How does a binder grip a surface where greasy and charged side chains sit side by side? Burying the first is favorable, but burying the second costs their water unless a polar partner takes its place. That is the problem posed by a helical face of cytochrome c oxidase assembly factor 5 from Spizellomycetales.

The target sequence is: MPTCDHFYKALLTCLLKSPCVVEQRNTPRECLNPKYDENSVSPECRLAQRAYVECKTSIMNPRKRFRGPYGGRPPKEEDEEEI

The binder, a nanobody, starts as: QVQLQESGGGLVQAGGSLRLSCATSTHLSDIEVMAWFRQAPGKEREFVAVLLVRSGLTDYANSVKNRFTISRDNAKNTVYLQMNSLKPEDTAVYYCAAVLPGGYGNLGSLRINWGQGTQVTVSS

Modelled complex:
């Protein structure tokens, strides 16, 4: 089964380098909160965060992996369309 | 709680090498992430290197890429930082940090434990 380890590495590494963790002394988990702006957590790190979430969502919920007529339902506008 | 003990620091000439060790009180297999940070006088603590224990994946700060290597010895429950081509700007107290598993999908916290640190001084 594929894992999300490379996405996890990318996300953790960009958070460990970020001002949110290094200067503001927040945990990596707290820095996932979108209240921290681009001066605290870079846009590149937010892309890494989205990629990791999409990977984890795909593994944790196999029905969301199918976006065709058989496997599941399409995302709604209220849901994250990037699943 | 995991306890961390850094060692291997000292005084070295620019261009020289040192290897830092971080001994852990538990098996490395019980640790999700090992990382090295450093803090120079008058500066904020900065990231140096990370090792994801299970996958073996690593990453480095740009300022140390190709000069520093993070590695491990599972039999000794020890993580190393091999520092080559040292520069005066590498002078700092070096800390290891451990992140314990928080379950799949959780990042945990780097504030679990900091060791006392080990001083590295690079003279020109």
């Amino acid at each position: 089964m594929p894992t999300c380890d490379h996405f996890y590495k990318a996300l953790l590494t960009c958070l460990l380098k970020s001002p949110c963790v290094v200067e503001q002394r927040n945990t990596p988990r707290e820095c996932l909160n979108p209240k921290y702006d681009e001066n605290s957590v870079s846009p590149e790190c937010r892309l890494a965060q989205r990629a990791y979430v999409e990977c984890k969502t795909s593994i944790m919920n196999p029905r969301k992996r199918f976006r065709g007529p058989y496997g599941g339902r399409p995302p709604k506008e209220e849901d994250e369309e990037e699943i | 709680q995991v306890q961390l003990q850094e060692s291997g620091g000292g005084l070295v000439q620019a261009g020289g090498s040192l290897r830092l060790s971080c001994a852990t009180s538990t098996h490395l297999s019980d640790i999700e992430v090992m990382a090295w940070f450093r803090q120079a006088p008058g500066k904020e603590r900065e990231f140096v290197a990370v090792l994801l224990v299970r996958s073996g994946l690593t990453d480095y700060a740009n300022s140390v890429k190709n000069r520093f290597t993070i590695s491990r010895d599972n039999a000794k429950n020890t993580v190393y930082l091999q520092m080559n081509s040292l520069k005066p700007e590498d002078t700092a107290v070096y800390y290891c940090a451990a992140v314990l598993p928080g379950g799949y999908g959780n990042l945990g916290s780097l504030r679990i434990n900091w060791g006392q640190g080990t001083q590295v001084t690079v003279s020109s």

Every structure and binding effect here is a computer prediction, and none has been measured. Numbering runs sequentially along each chain, without an antibody scheme. The site offers target Y8, L12 and L16 among the charged D5, K9 and K17. All replacements are in the binder, and each variant is made from, and compared with, the current lead, initially the starting design.

What does G105D + L110I do in CDR3?

Result: The modelled interaction gets weaker. G105 only grazes target Y52, and L110 target P28, yet the variant has no reliable pose. Such faint contacts explain little, though losing glycine's flexibility or adding a branch near the backbone could disturb the loop.

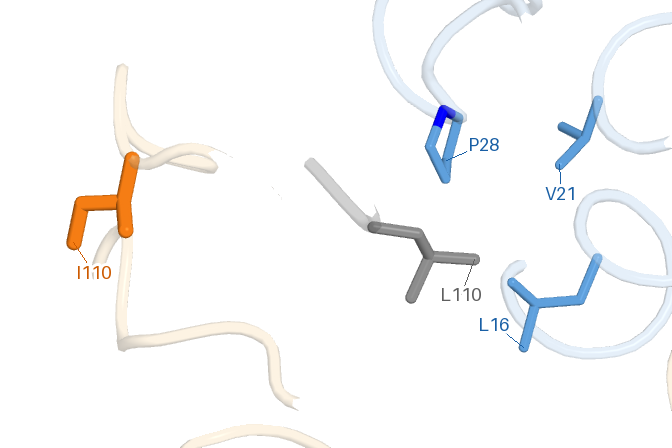
L110I on the earlier pose near target L16, V21 and P28, with the old side chain gray, the new one orange and target residues blue. The close-ups each come from a single predicted structure, whose polar contacts are dashed; the text follows the consensus of the predictions, so the two can differ.

How does L52G + T58V fare in CDR2?

Result: It is inferior by the score, with no dependable placement. In the lead, L52 rests against target Y8 and K9, and the T58 backbone hydrogen-bonds to K9. Valine retains that backbone while glycine removes a whole side chain, so L52G is the likelier, though unproven, cause.

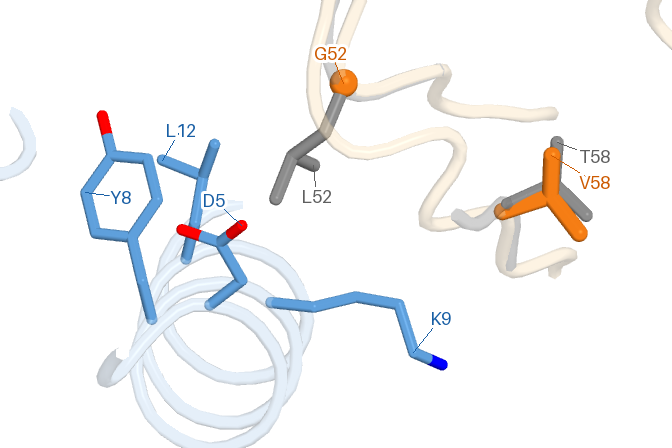
L52G + T58V on the earlier pose, with target D5, Y8, K9 and L12.

What happens with D59W, further along CDR2?

Result: This replacement is expected to reduce affinity. D59 lies against target T13, and with tryptophan the pose becomes uncertain. A large ring may fit poorly beside that small polar residue.

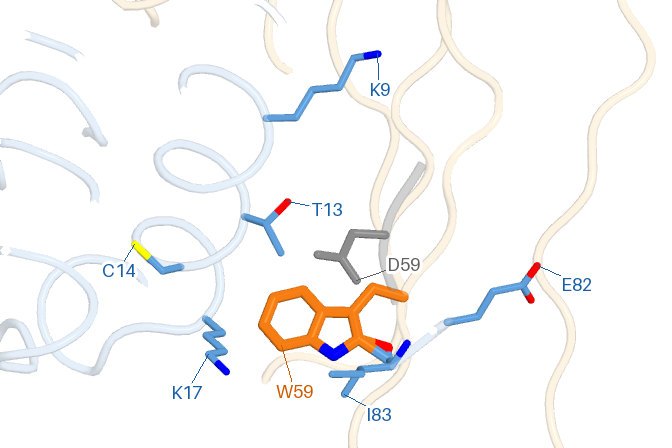
D59W with target K9, T13, C14, K17, E82 and I83.

And D59S, a small residue at the same position?

Result: The modelled interaction again weakens, and no convincing pose emerges. Bulk cannot explain both outcomes. Both replacements remove the carboxylate, which may suit target T13 and the nearby lysines K9 and K17.

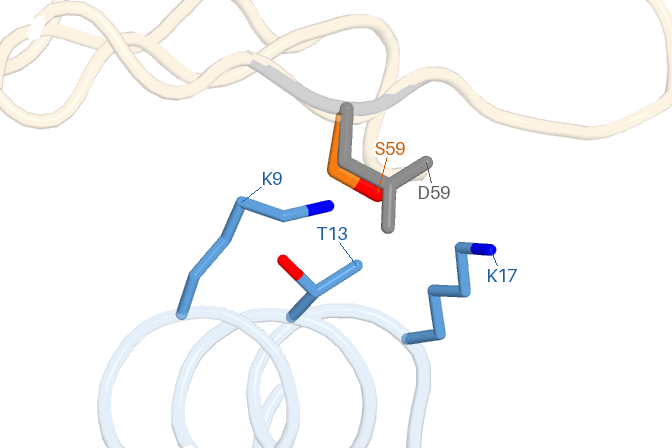
D59S on the earlier pose, with target K9, T13 and K17.

What about L57N, also in CDR2?

Result: The variant is inferior by the score and cannot be placed with confidence. L57 covers target D5, H6 and K9. These are polar residues, but their carbon portions offer a packing surface that leucine presumably suits better than asparagine.

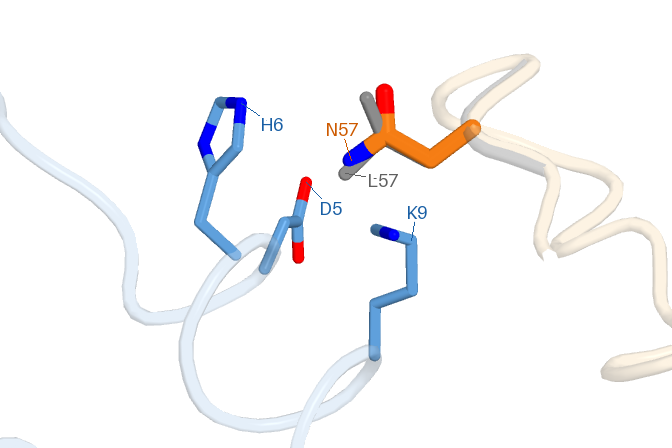
L57N on the earlier pose, with target D5, H6 and K9.

What follows from Y104K in CDR3?

Result: Predicted affinity is essentially unchanged. Neither tyrosine nor lysine keeps a steady contact with the target, consistent with a position outside the interface. The starting design remains the current lead.

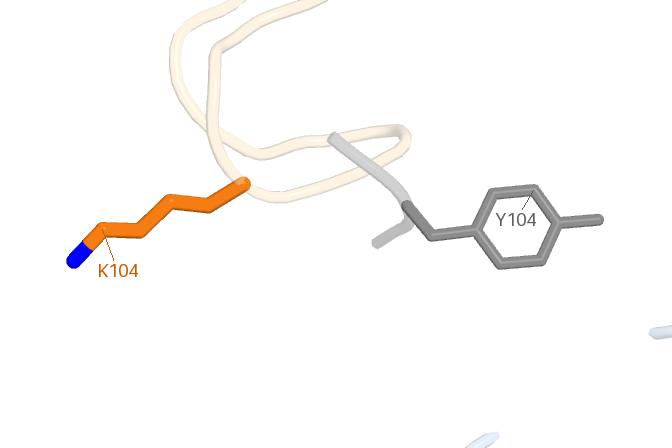
Y104K, with the old binder laid onto the new pose and no target residue close enough to draw.

How does S55G + S109F, spanning CDR2 and CDR3, compare?

Result: The pair is expected to reduce affinity and yields no trustworthy pose. S55 leans on target D5, whereas S109 has no lasting contact. Glycine may loosen CDR2, or phenylalanine may disturb CDR3; the effects cannot be separated.

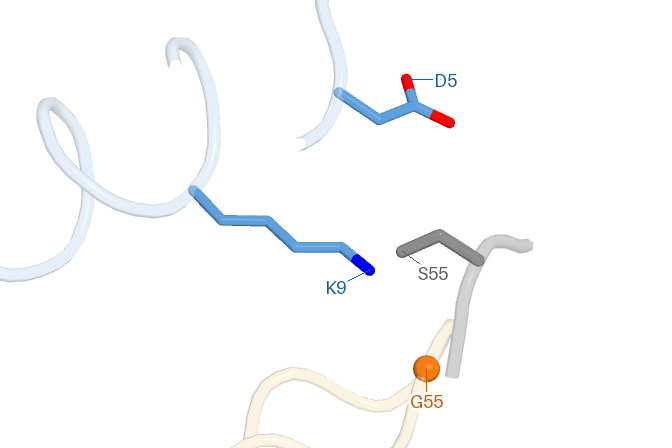
S55G with target D5 and K9.

What comes of E32R + S109K, in CDR1 and CDR3?

Result: The modelled interaction gets stronger, and this variant becomes the current lead. E32 both packs against and hydrogen-bonds to target Y8; R32 instead hydrogen-bonds to the backbone of target I83. Position 109 still has no steady partner. Added positive charge may suit the target's acidic tail, which ends at I83, but neither replacement earns the credit alone.

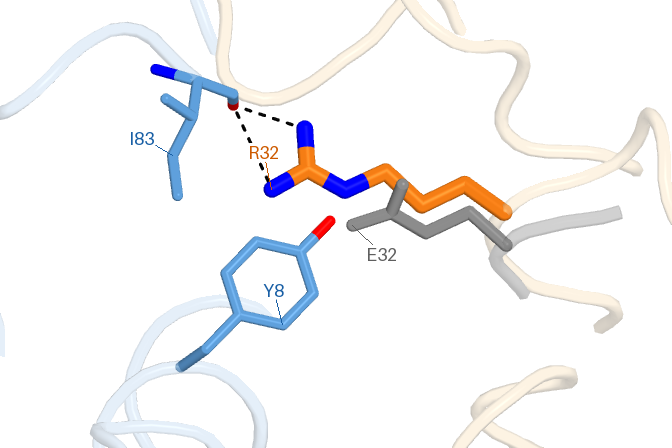
E32R with target Y8 and I83.

In the same two loops, what does V33A + L110F do?

Result: It is superior by the score, and both replacements are carried forward. V33 sits against target Y8 and L12, while A33 merely brushes L12. F110 packs against target R29, where leucine only skims V21 and P28. The pose shifts, restoring the contact of binder S55 with target D5 and adding a hydrogen bond from binder D59 to target T13. The gain may come from this reseating.

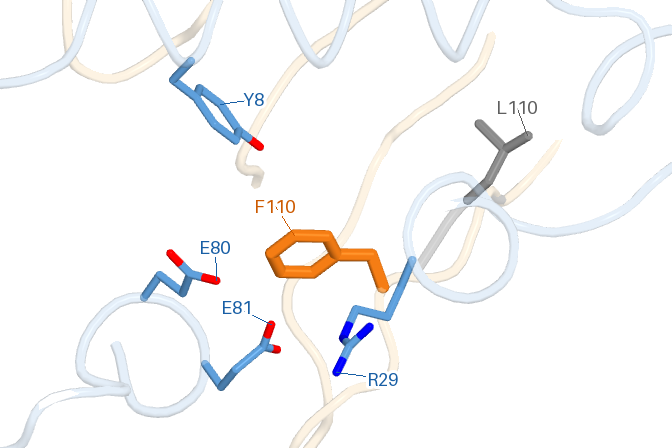
L110F, with the old binder laid onto the new pose, beside target Y8, R29, E80 and E81.

What is the effect of V50F + L107K, in CDR2 and CDR3?

Result: The pair is expected to reduce affinity sharply, and no reliable pose remains. V50 meets target L16 in a hydrophobic contact, while L107 has no steady contact in this lead. Crowding by phenylalanine is plausible, although the lysine may also contribute.

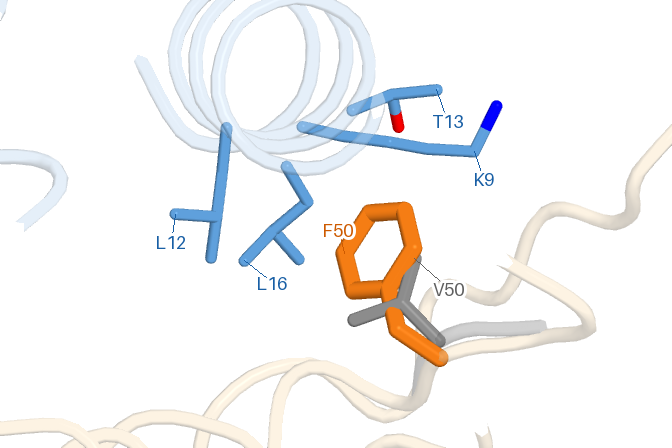
V50F with target K9, L12, T13 and L16.

Where does R32Y + I112T, in CDR1 and CDR3, leave the design?

Result: It is far inferior by the score, with an uncertain pose. In this lead, R32 only lightly touches target Y8, E80, E81 and I83, while I112 rests on target P28. The pair removes a positive charge near the acidic tail and puts a hydroxyl into a nonpolar contact; either could matter.

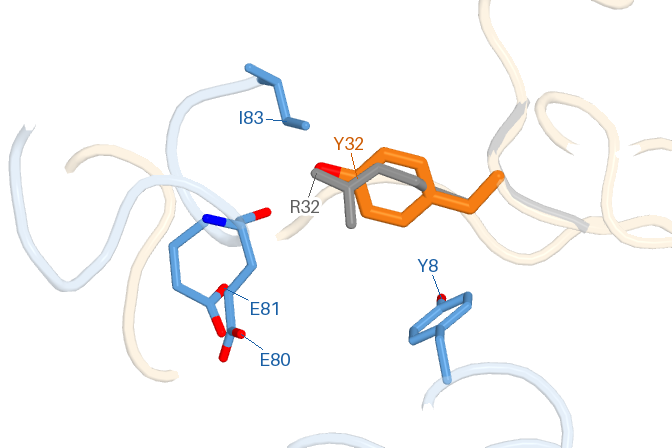
R32Y on the earlier pose, with target Y8, E80, E81 and I83.

Back in CDR2, what does S55H + T58E bring?

Result: The modelled interaction gets much weaker. H55 keeps serine's contact with target D5 and also reaches Y8. However, E58 only grazes target K9, without the former backbone hydrogen bond, and binder L57 loses target H6. One added contact apparently cannot pay for unsettling the rest of the loop.

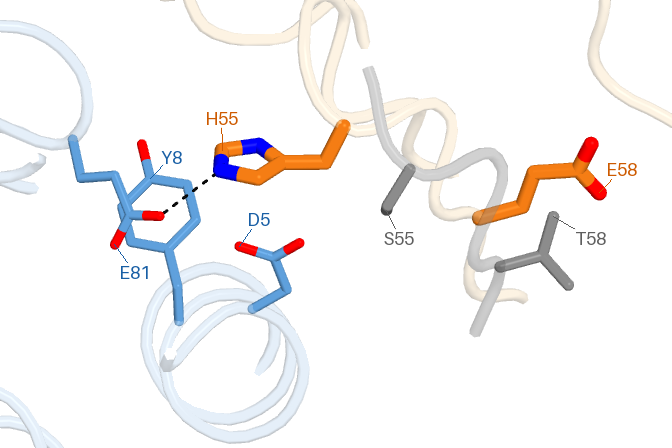
S55H + T58E with target D5, Y8 and E81.

What about L52R on its own?

Result: A large drop in affinity is predicted, and the binder has no dependable placement. Leucine packs against target Y8 and K9. Arginine probably forces a bulky positive group into that space, next to the lysine's like charge.

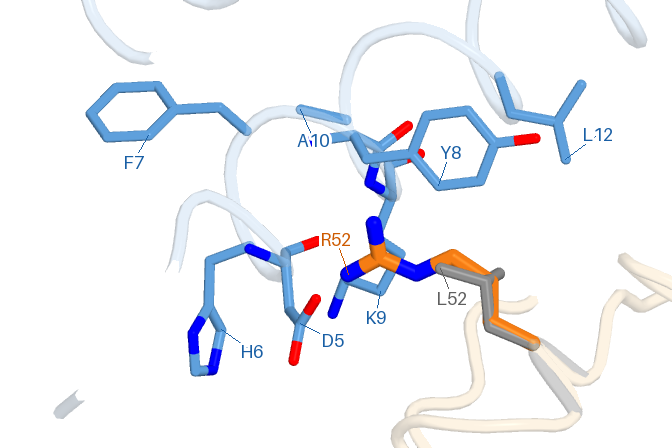
L52R on the earlier pose, with target D5, H6, F7, Y8, K9, A10 and L12.

What happens when F110G removes a side chain from CDR3?

Result: This replacement is expected to enhance affinity, and it joins the current lead. The ring's packing against target R29 gives way to faint contacts with target T27, R29 and I83, while binder R32 settles against target Y8. The ring is evidently dispensable, and glycine may let the loop sit more comfortably.

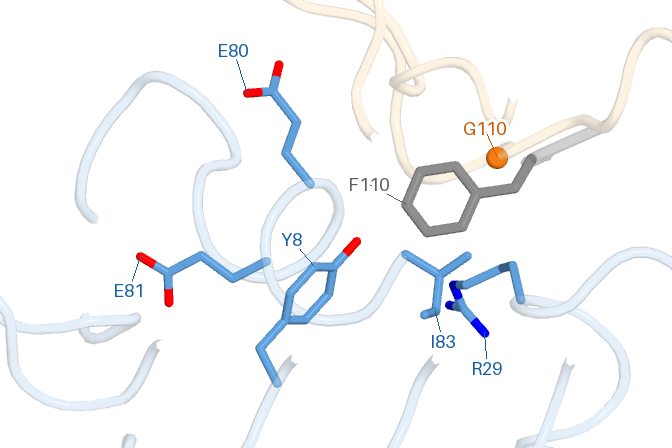
F110G with target Y8, R29, E80, E81 and I83.

How does L52M compare in CDR2?

Result: It is about level by the score and is not kept. Methionine preserves the packing on target Y8 and K9 and adds L12. Binder R32 gains target E81, and binder R54 hydrogen-bonds to the target E78 backbone, but the bond between binder T58 and target K9 disappears. These changes seem to cancel.

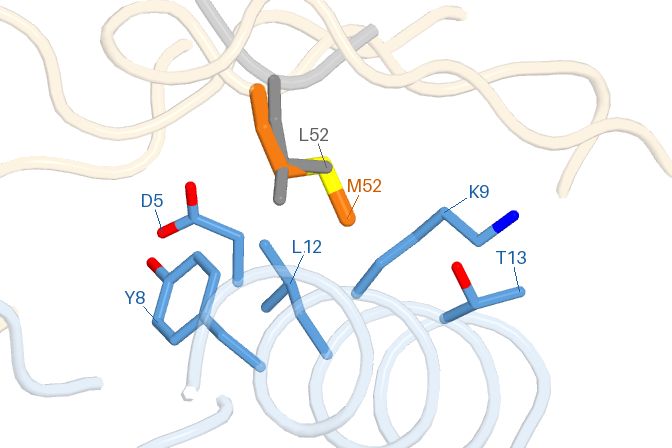
L52M with target D5, Y8, K9, L12 and T13.

What does R32E, restoring the original CDR1 residue, do?

Result: The modelled interaction hardly changes in strength, so R32 stays. The pose shifts, and glutamate packs against target Y8 as arginine does, adding a hydrogen bond to it. Positive charge here therefore seems unnecessary in this lead, which cautions against crediting the earlier gain to E32R alone.

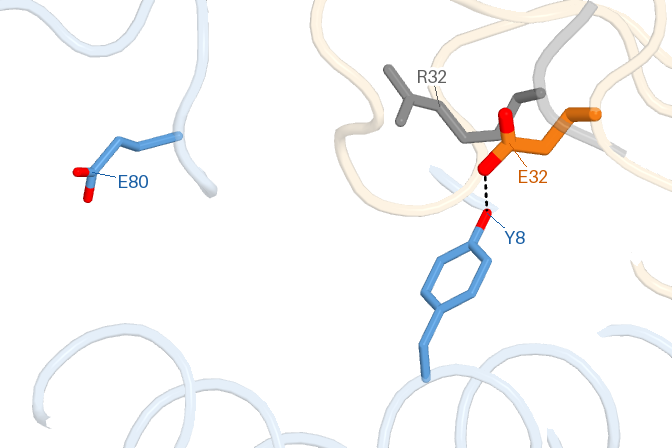
R32E with target Y8 and E80.

What is the outcome of A35N + L52G, in CDR1 and CDR2?

Result: The variant is far inferior by the score and lacks a convincing pose. A35 just reaches target L16, so asparagine would bring a polar group toward a greasy patch. Glycine again removes the packing on target Y8 and K9. Both variants containing L52G fare poorly, but neither isolates it.

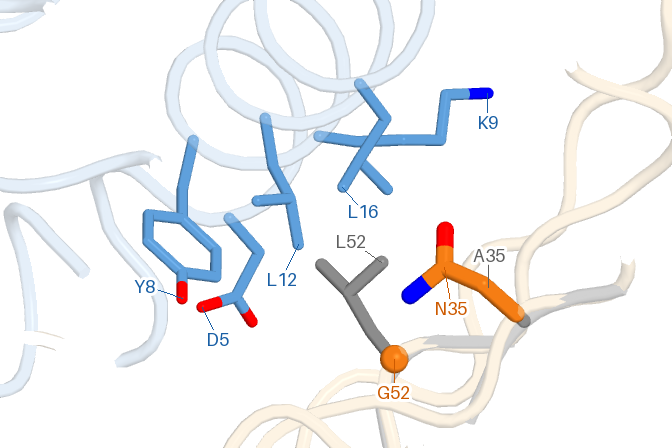
A35N + L52G on the earlier pose, with target D5, Y8, K9, L12 and L16.

The best design overall carries E32R + V33A + S109K + L110G. It is far superior to the start by the score, and its interface is predicted with confidence.

Its sequence is: QVQLQESGGGLVQAGGSLRLSCATSTHLSDIRAMAWFRQAPGKEREFVAVLLVRSGLTDYANSVKNRFTISRDNAKNTVYLQMNSLKPEDTAVYYCAAVLPGGYGNLGKGRINWGQGTQVTVSS

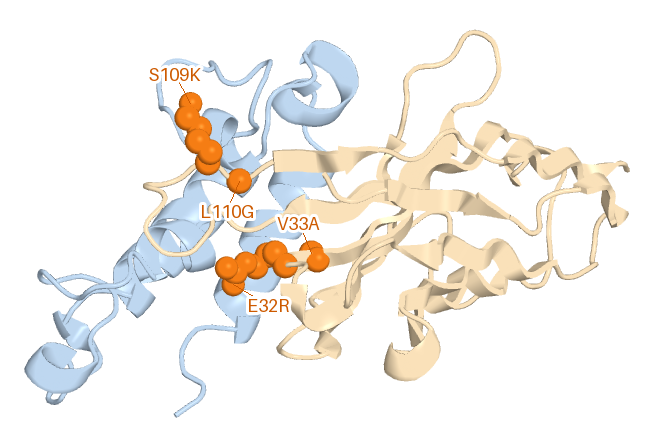
The final complex, with the target pale blue, the binder pale orange and side chains that differ from the start as orange spheres.

So what does this target want? The predictions favor a hydrophobic core, with binder F37, F47 and V50 around target L16 and binder I112 on target P28, although the two phenylalanines are never varied. Along the target helix from D5 to T13, they favor a largely intact CDR2: leucine or methionine at 52, leucine at 57, aspartate at 59 and the backbone hydrogen bond from T58. Binder position 32 accepts arginine or glutamate against target Y8, glycine beats phenylalanine at 110, and alanine at 33 is compatible with the best design.

The predictions disfavor arginine at 52, asparagine at 57, and tryptophan or serine at 59. Paired replacements also warn, less conclusively, against extra bulk at 50 or 55, glycine at 52, and polar groups at 35 or 112. Like charges remain close, with binder E44 by target E23 and binder R45 by target R25, and relieving them is untested.